Mutating a minibinder against flagellar FliJ

A glycine marks the short turn between two helices of FliJ, a bacterial flagellar protein, and that turn and its flanking helices formed the site for this 67-residue minibinder. Every structure and binding outcome below was computed, and none was measured in an assay.

Target: MVKKFKLQSVLNYRTTLEEQAQQALALSQQQQQELMAAIARQQQELNDQDQELKQRQREGLTIAEINIYESRINHCRHRSAQLQAQFATLEKKIVKQREALLQAARDRQVMDKLKERQEAEFRREQERKERIQLDEISLRSKGTTP

Starting binder: SPDDVKLPLTDEERDRLAAIYRAAGGQPSEEFKRIVREIARAKGVDPEAAVKVMAKYFPVSVPLQDQ

A model of the two together, with the target as the first chain:
């Protein structure tokens, strides 16, 4: 039988905080991968437009045609800048989330160690009681002398 | 319409204009315009219409991967 750990509610709470910190980090890391893919897609689109423009330039372009390409290229550049700014912000958030996870893990580990110590003390006390009971049997009074 | 004029550029002509454009800080400098007129005359294109088209937007500001 295990004695109730008197700080079990604190251990449960710190375990929940660690799990929440891990989930927050994992979500942000998933968002980072999505941003990387979106940035790569915008860079590829810009390269494709550049190649198309280069080929069209060999034939020549009117002012109206140049305006269309300028608009497309500027849109891609603006979108890429937005995504890169979001990526930089997310990077800073992830650094802070990793620090928070490490702190939550250390906080939970303190409670785990306290629980282990209490369980070890309980086991030693049960062993001591068993030894005393065996000694008491050996020290029984009158009825034990042959 | 004068805005329908086209100036075909070889890769070499485009690269030449790009170097001039970059040297001027991304501006259609007087040297840029002079070279555009030179190319236009060589190809039988109206030089002033060609300058107007090329000065509007120069596509070398977009990175190229074909080299």
């Amino acid at each position: 039988m295990v004695k109730k750990f008197k700080l079990q509610s604190v251990l449960n709470y710190r375990t929940t905080l660690e799990e929440q910190a891990q989930q927050a980090l994992a979500l942000s890391q998933q968002q980072q991968q999505e941003l990387m893919a979106a940035i790569a897609r915008q860079q590829q689109e810009l390269n494709d437009q550049d190649q198309e423009l280069k080929q069209r330039q060999r034939e020549g372009l009117t002012i109206a045609e140049i305006n269309i390409y300028e608009s497309r290229i500027n849109h891609c550049r603006h979108r890429s800048a937005q995504l890169q700014a979001q990526f930089a912000t997310l990077e800073k958030k992830i650094v802070k989330q990793r620090e928070a996870l490490l702190q939550a893990a250390r906080d939970r580990q303190v409670m785990d160690k306290l629980k282990e110590r209490q369980e070890a003390e309980f086991r030693r006390e049960q062993e001591r009681k068993e030894r005393i009971q065996l000694d008491e049997i050996s020290l029984r009074s009158k009825g034990t002398t042959p | 319409s004068p805005d329908d004029v086209k100036l075909p550029l070889t890769d070499e002509e485009r690269d030449r204009l790009a170097a001039i454009y970059r040297a001027a800080g991304g501006q259609p400098s007087e040297e840029f315009k002079r070279i555009v007129r030179e190319i236009a005359r060589a190809k039988g294109v109206d030089p002033e219409a060609a300058v107007k088209v090329m000065a509007k937007y120069f596509p070398v500001s977009v990175p190229l991967q074909d080299q």

The binder's N-terminal loop lay along the FliJ turn, helix 1 sat by FliJ Lys54 and Arg58, and helix 3 reached across both target helices. Each round was compared with the baseline, the best design up to then. Target residues are labelled FliJ, and all others belong to the binder.

Round 1. Val5Ala/Arg14Ile/Leu64Met changed a loop valine that grazed FliJ Leu61 and Thr62, a helix 1 arginine lying against FliJ Lys54 and Gln57, and a helix 3 leucine without a regular partner. Predicted affinity decreased sharply, and the starting design stayed the baseline. The variant could not be placed reliably. Arg14 may have been useful despite the positive lysine beside it, but it was not changed alone.

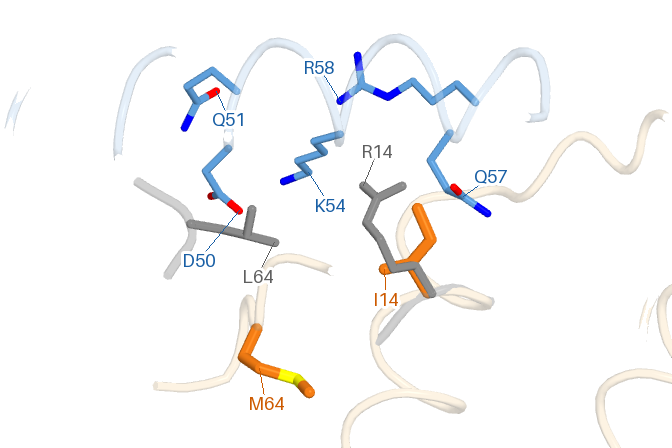
Arg14Ile/Leu64Met overlaid on the earlier pose near FliJ Asp50, Lys54 and Gln57, with old side chains gray, new ones orange and target residues blue. These views use one predicted model apiece and draw its polar contacts as dashes; the text goes by what most predictions agree on, which may be fewer bonds.

Round 2. Val53Gln/Pro63Asn altered helix 3, where Val53 rested on FliJ Ile63 and Pro63 had no lasting contact. The pair was predicted to be strongly beneficial and became the baseline. The pose shifted: Gln53 kept the isoleucine contact, Asn63 hydrogen-bonded to FliJ Arg77 through backbone and side chain, and the Leu7 backbone bonded to FliJ Gln57. Asparagine plausibly supplied an anchor that proline could not, though the credit cannot be divided.

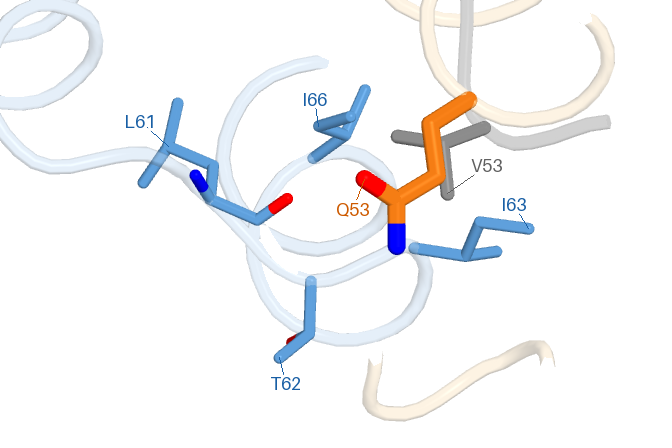
Val53Gln beside FliJ Leu61, Thr62, Ile63 and Ile66.

Round 3. In Asp15Glu/Val45Ile/Ser61Phe/Gln65Glu, the first two positions had no target partners. On helix 3, Ser61 brushed FliJ Asp50 and Leu53, and Gln65 hydrogen-bonded to that aspartate. The variant ranked better and was carried forward. Phe61 lay against FliJ Leu53 and Lys54, while Glu65 formed a salt bridge with the lysine, although close to the negative FliJ Asp50. The ring probably covered greasy surface that serine had left open.

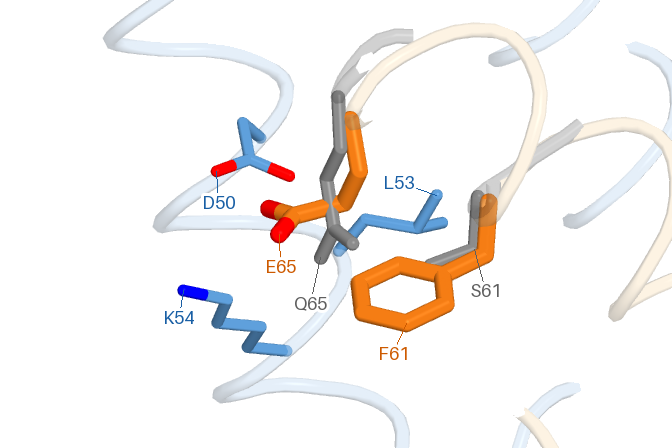
Gln65Glu/Ser61Phe with FliJ Asp50, Leu53 and Lys54.

Round 4. Arg14Trp/Gln53Trp replaced the arginine beside FliJ Lys54 and Arg58 and the glutamine resting on FliJ Ile63. This was predicted to be severely damaging, so the baseline held. No dependable binding geometry emerged. A rigid indole may have been hard to accommodate at either site.

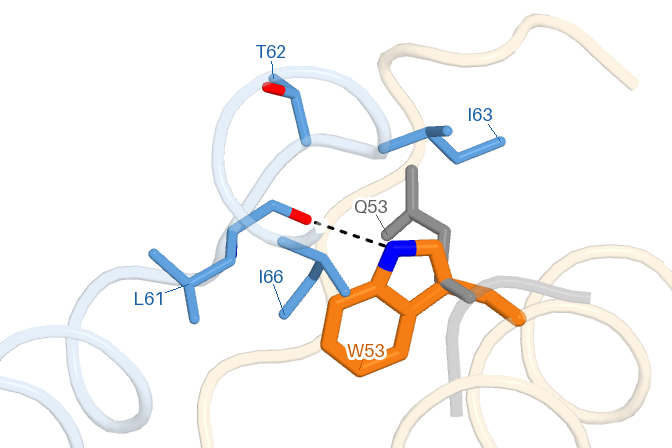
Gln53Trp near FliJ Leu61, Thr62, Ile63 and Ile66.

Round 5. Met54Leu/Ala55Glu/Val60Leu fell within helix 3. Met54 skimmed FliJ Gln57, Ala55 had no partner, and Val60 touched FliJ Glu70. The set was predicted to be neutral and was not kept. Leu60 reached further, to FliJ Leu53, Tyr69 and Ile73, but Tyr57 lost its contact with FliJ Ile66, so gains and losses may have cancelled.

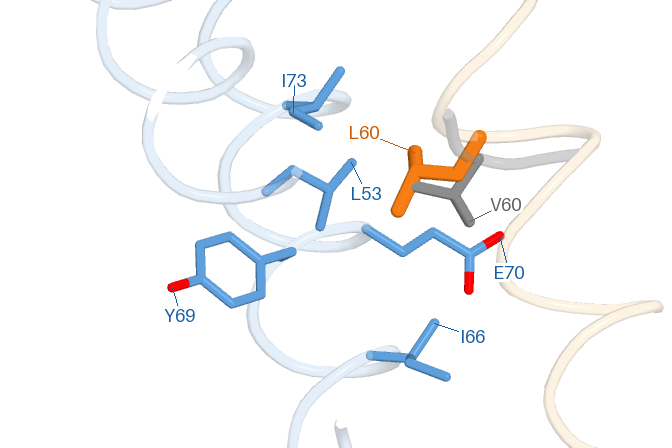
Val60Leu among FliJ Leu53, Ile66, Tyr69, Glu70 and Ile73.

Round 6. Asp3Phe/Lys6Gln changed the N-terminal loop, where Asp3 paired backbone to backbone with FliJ Ile63 and Lys6 lay along FliJ Gly60, Leu61 and Thr62. The variant ranked far worse and was dropped. Its placement was too uncertain to read contacts from, but either mutation could have loosened the loop's fit around the turn.

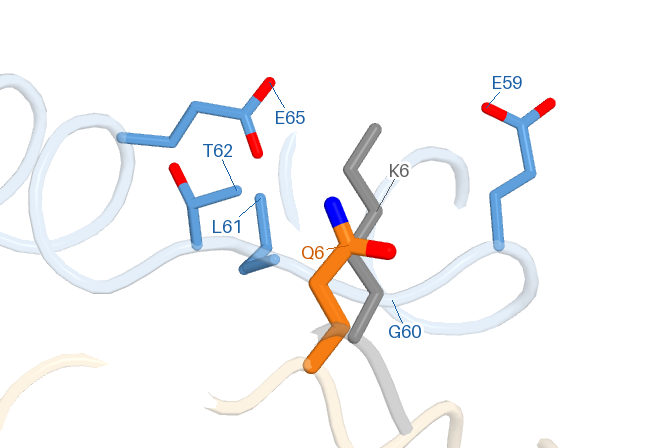
Lys6Gln by FliJ Glu59, Gly60, Leu61 and Thr62.

Round 7. Pro8Lys/Lys52Ser/Gln53Gly/Glu65Gln removed a loop proline touching FliJ Glu59, two helix 3 side chains against FliJ Ile63, and the salt bridge to FliJ Lys54. Predicted affinity decreased steeply, leaving the baseline unchanged. No trustworthy complex was modelled. Serine and glycine would offer the isoleucine little cover, and glycine tends to weaken helices, but the cause was not isolated.

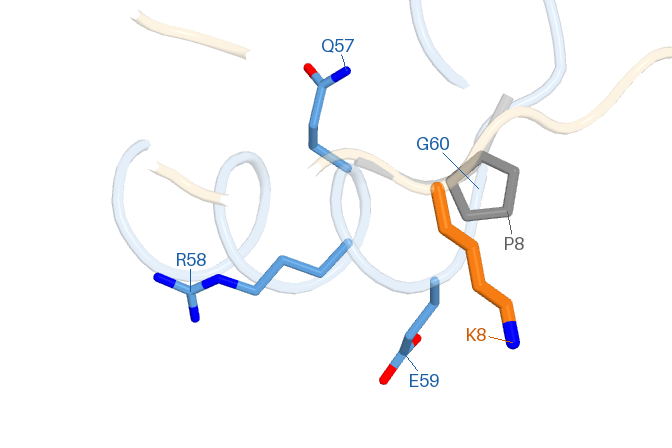
Pro8Lys near FliJ Gln57, Arg58, Glu59 and Gly60.

Round 8. Val5Ala/Leu7Tyr/Phe61Tyr involved the valine at the edge of the FliJ turn, the leucine whose backbone bonded to FliJ Gln57, and the ring against FliJ Leu53 and Lys54. The combination was predicted to be deleterious and was set aside. All three replacements kept their predecessors' contacts, so the interface offered no evident explanation.

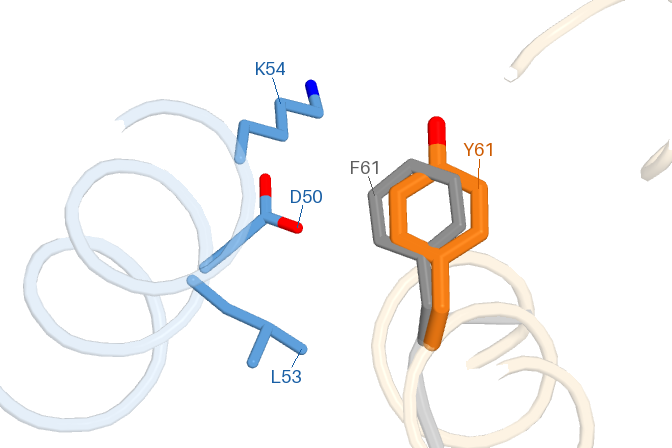
Phe61Tyr with FliJ Asp50, Leu53 and Lys54.

Round 9. With Pro8Ser/Gln53His, the residues exchanged were those against FliJ Glu59 and Ile63, respectively. The result ranked worse than the baseline, which stayed. Ser8 still touched the glutamate, and His53 added a hydrogen bond to the FliJ Leu61 backbone. However, Asp3 and Leu7 lost their backbone bonds to the target, perhaps because the loop was less rigid without proline.

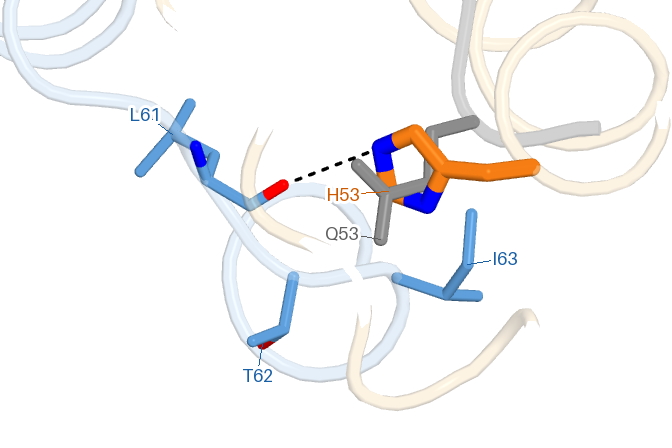
Gln53His beside FliJ Leu61, Thr62 and Ile63.

Round 10. Asn63Arg/Glu65Gln replaced the helix 3 partners of FliJ Arg77 and Lys54. Predicted affinity decreased, and neither mutation was retained. Arg63 formed a salt bridge with FliJ Glu70 in place of the bonds to FliJ Arg77, and Gln65 made no consistent contact. The new ion pair apparently did not repay what was lost.

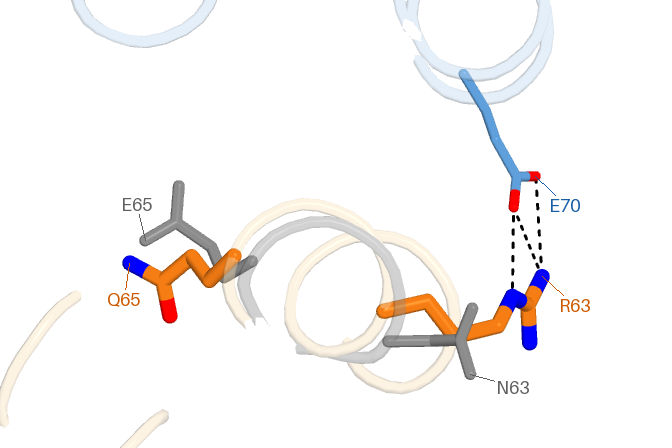
Asn63Arg/Glu65Gln with FliJ Glu70, the old binder overlaid on the new pose.

Round 11. Ile20Ala/Val51Ile/Gln53Asn/Glu65Gln changed two residues without target partners, along with the glutamine on FliJ Ile63 and the glutamate paired with FliJ Lys54. These were predicted to be tolerated, ranking about level, and the baseline remained. Asn53 hydrogen-bonded to the FliJ Leu61 backbone and Gln65 to FliJ Asp50. The Glu65 salt bridge thus seemed replaceable, which pointed toward position 63 as the larger problem in round 10.

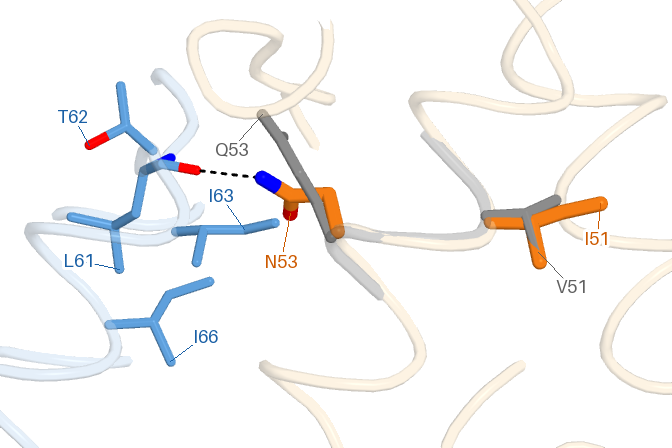
Gln53Asn/Val51Ile near FliJ Leu61, Thr62, Ile63 and Ile66.

Round 12. Pro28Ala/Met54Leu/Pro59Arg replaced a loop proline and a helix 3 proline, neither then in regular contact with the target, plus the methionine skimming FliJ Gln57. Predicted affinity increased, making this the baseline. Arg59 formed a salt bridge with FliJ Glu70, Val60 gained FliJ Ile66, and Tyr57 bonded to the FliJ Leu53 backbone. Leu54 remained peripheral and had been in a neutral set before, so Arg59 was a plausible contributor, adding an ion pair without displacing Asn63.

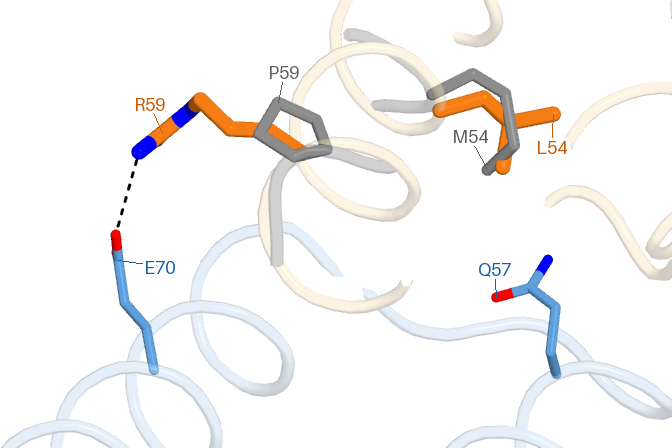
Met54Leu/Pro59Arg with FliJ Gln57 and Glu70.

Round 13. Leu9Ala/Gln53Glu shortened the loop residue that met FliJ Gln57 with both side chain and backbone, and put a charge on the residue against FliJ Ile63. The pair was predicted to be highly deleterious and was discarded. The binder found no convincing position. Lost leucine packing or a carboxylate beside a hydrophobic side chain could each have been responsible.

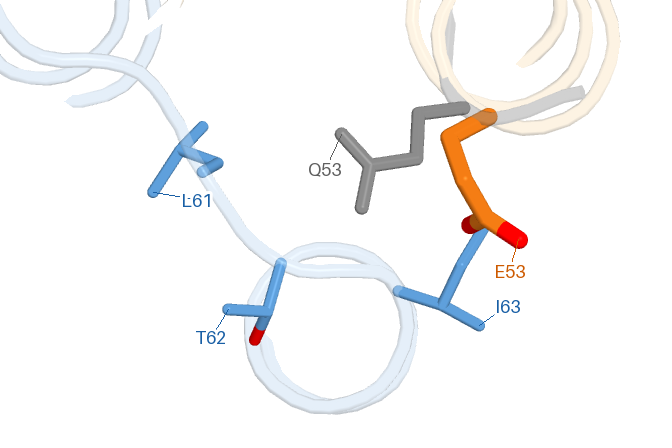
Gln53Glu overlaid on the earlier pose near FliJ Leu61, Thr62 and Ile63.

Round 14. Asp4Ser/Leu7Trp/Pro8Leu reworked the N-terminal loop, where Asp4 grazed FliJ Thr62, the Leu7 backbone bonded to FliJ Gln57, and Pro8 touched FliJ Glu59. It ranked much worse, so the baseline stood. Trp7 and Leu8 only brushed FliJ Gln57, and Leu9 lost its backbone pairing with that residue. Loop shape probably mattered more here than added hydrophobic bulk.

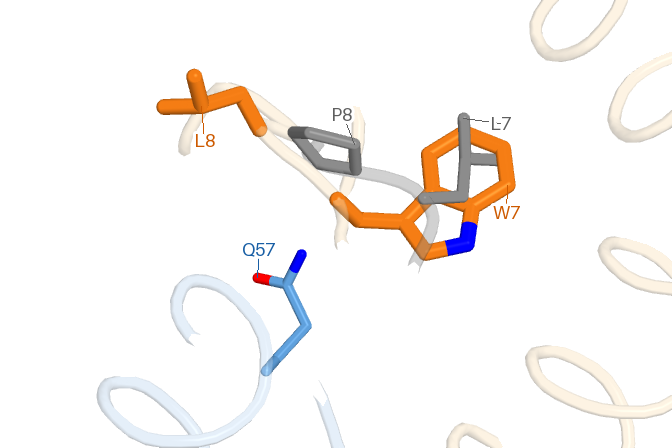
Pro8Leu/Leu7Trp by FliJ Gln57, the old binder overlaid on the new pose.

Round 15. Asp3Val/Gln67Asp changed both ends of the chain. Asp3 paired with the FliJ Ile63 backbone, and Gln67 made only slight contact with FliJ Arg77. Predicted affinity was essentially unchanged, and the mutations were not adopted. Val3 left the interface while Asp67 formed a salt bridge with the arginine, possibly an even trade.

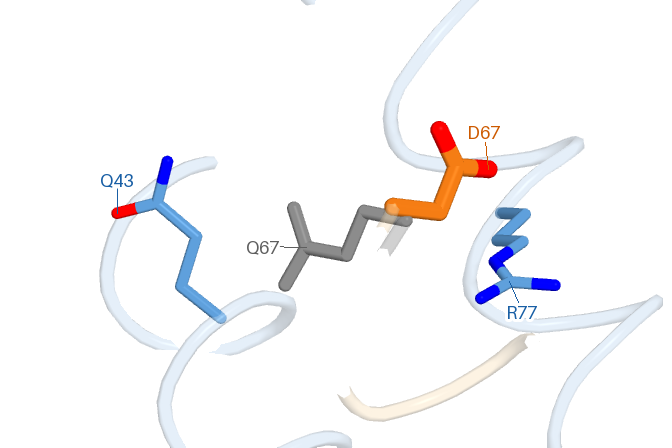
Gln67Asp near FliJ Gln43 and Arg77.

Round 16. Leu7Val/Leu9His/Gln53Leu/Lys56Gly altered both loop partners of FliJ Gln57, the glutamine on FliJ Ile63, and a helix 3 lysine that lay on FliJ Ile66, hydrogen-bonded to FliJ Asn67 and formed a salt bridge with FliJ Glu70. The set was predicted to be damaging and was not carried forward. His9 added hydrogen bonds and the leucine at 53 touched more surface, but Val7 lost its backbone bond and Gly56 merely grazed FliJ Ile66. Losing the lysine likely contributed.

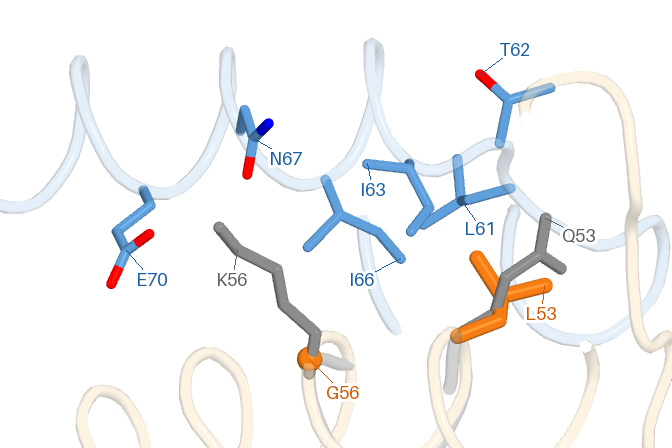
Gln53Leu/Lys56Gly with FliJ Thr62, Ile63, Ile66, Asn67 and Glu70.

Round 17. Asp4Gln/Arg14Glu/Lys56Asp/Leu64His changed the aspartate near FliJ Thr62, the arginine against FliJ Lys54, and the lysine bonded to FliJ Asn67 and Glu70. It also replaced a leucine now nestled among FliJ Leu46, Gln49, Asp50 and Ile73. Predicted affinity decreased greatly, and the baseline was kept. Glu14 formed no salt bridge with FliJ Lys54, and Asp56 lost the lysine's polar bonds, although His64 retained most contacts and bonded to FliJ Arg77. An acid near FliJ Glu70 was probably one liability.

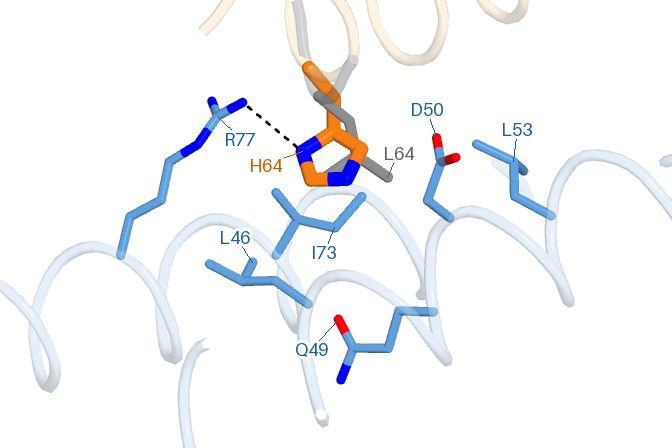
Leu64His among FliJ Leu46, Gln49, Asp50, Leu53, Ile73 and Arg77.

The best design overall came from round 12 and combined the mutations of rounds 2, 3 and 12. It ranked far better than the start, with a confidently predicted interface.

Final binder: SPDDVKLPLTDEERERLAAIYRAAGGQASEEFKRIVREIARAKGIDPEAAVKQLAKYFRVFVNLEDQ

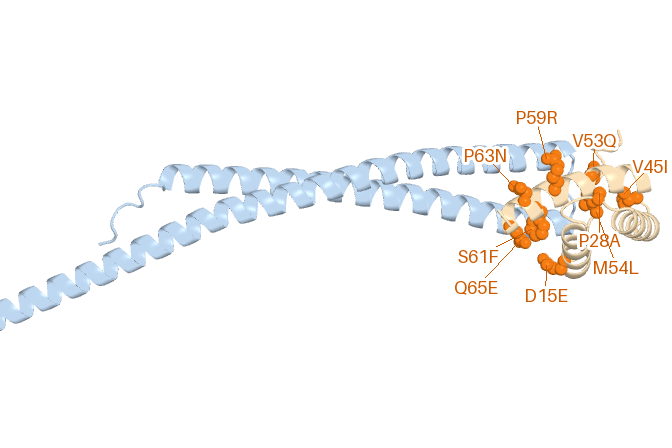
The final complex, with FliJ pale blue, the binder pale orange and side chains that differ from the start as orange spheres.

Because mutations always came in groups, the preferences at single positions are inferences. On helix 3, the predictions favored Lys56 and Arg59 facing FliJ Glu70, and Asn63 hydrogen-bonding to FliJ Arg77. They favored Tyr57, Val60, Phe61 and Leu64 covering the hydrophobic strip of FliJ Leu46, Leu53, Ile66 and Ile73. Position 53 appeared to suit an uncharged amide, glutamine or asparagine, and position 65 accepted glutamate or glutamine.

At the turn, the predictions favored keeping Lys6, Leu7, Pro8 and Leu9, with the leucines' backbone bonds to FliJ Gln57, followed by Asp11 paired with FliJ Arg58. Every variant lacking Arg14 ranked far worse, despite the positive charges around that residue. The predictions argued against replacing Pro8 or Lys56, putting aromatics at position 7, or placing a ring, an acid or glycine at position 53, and extra contacts seldom helped when existing ones were given up for them.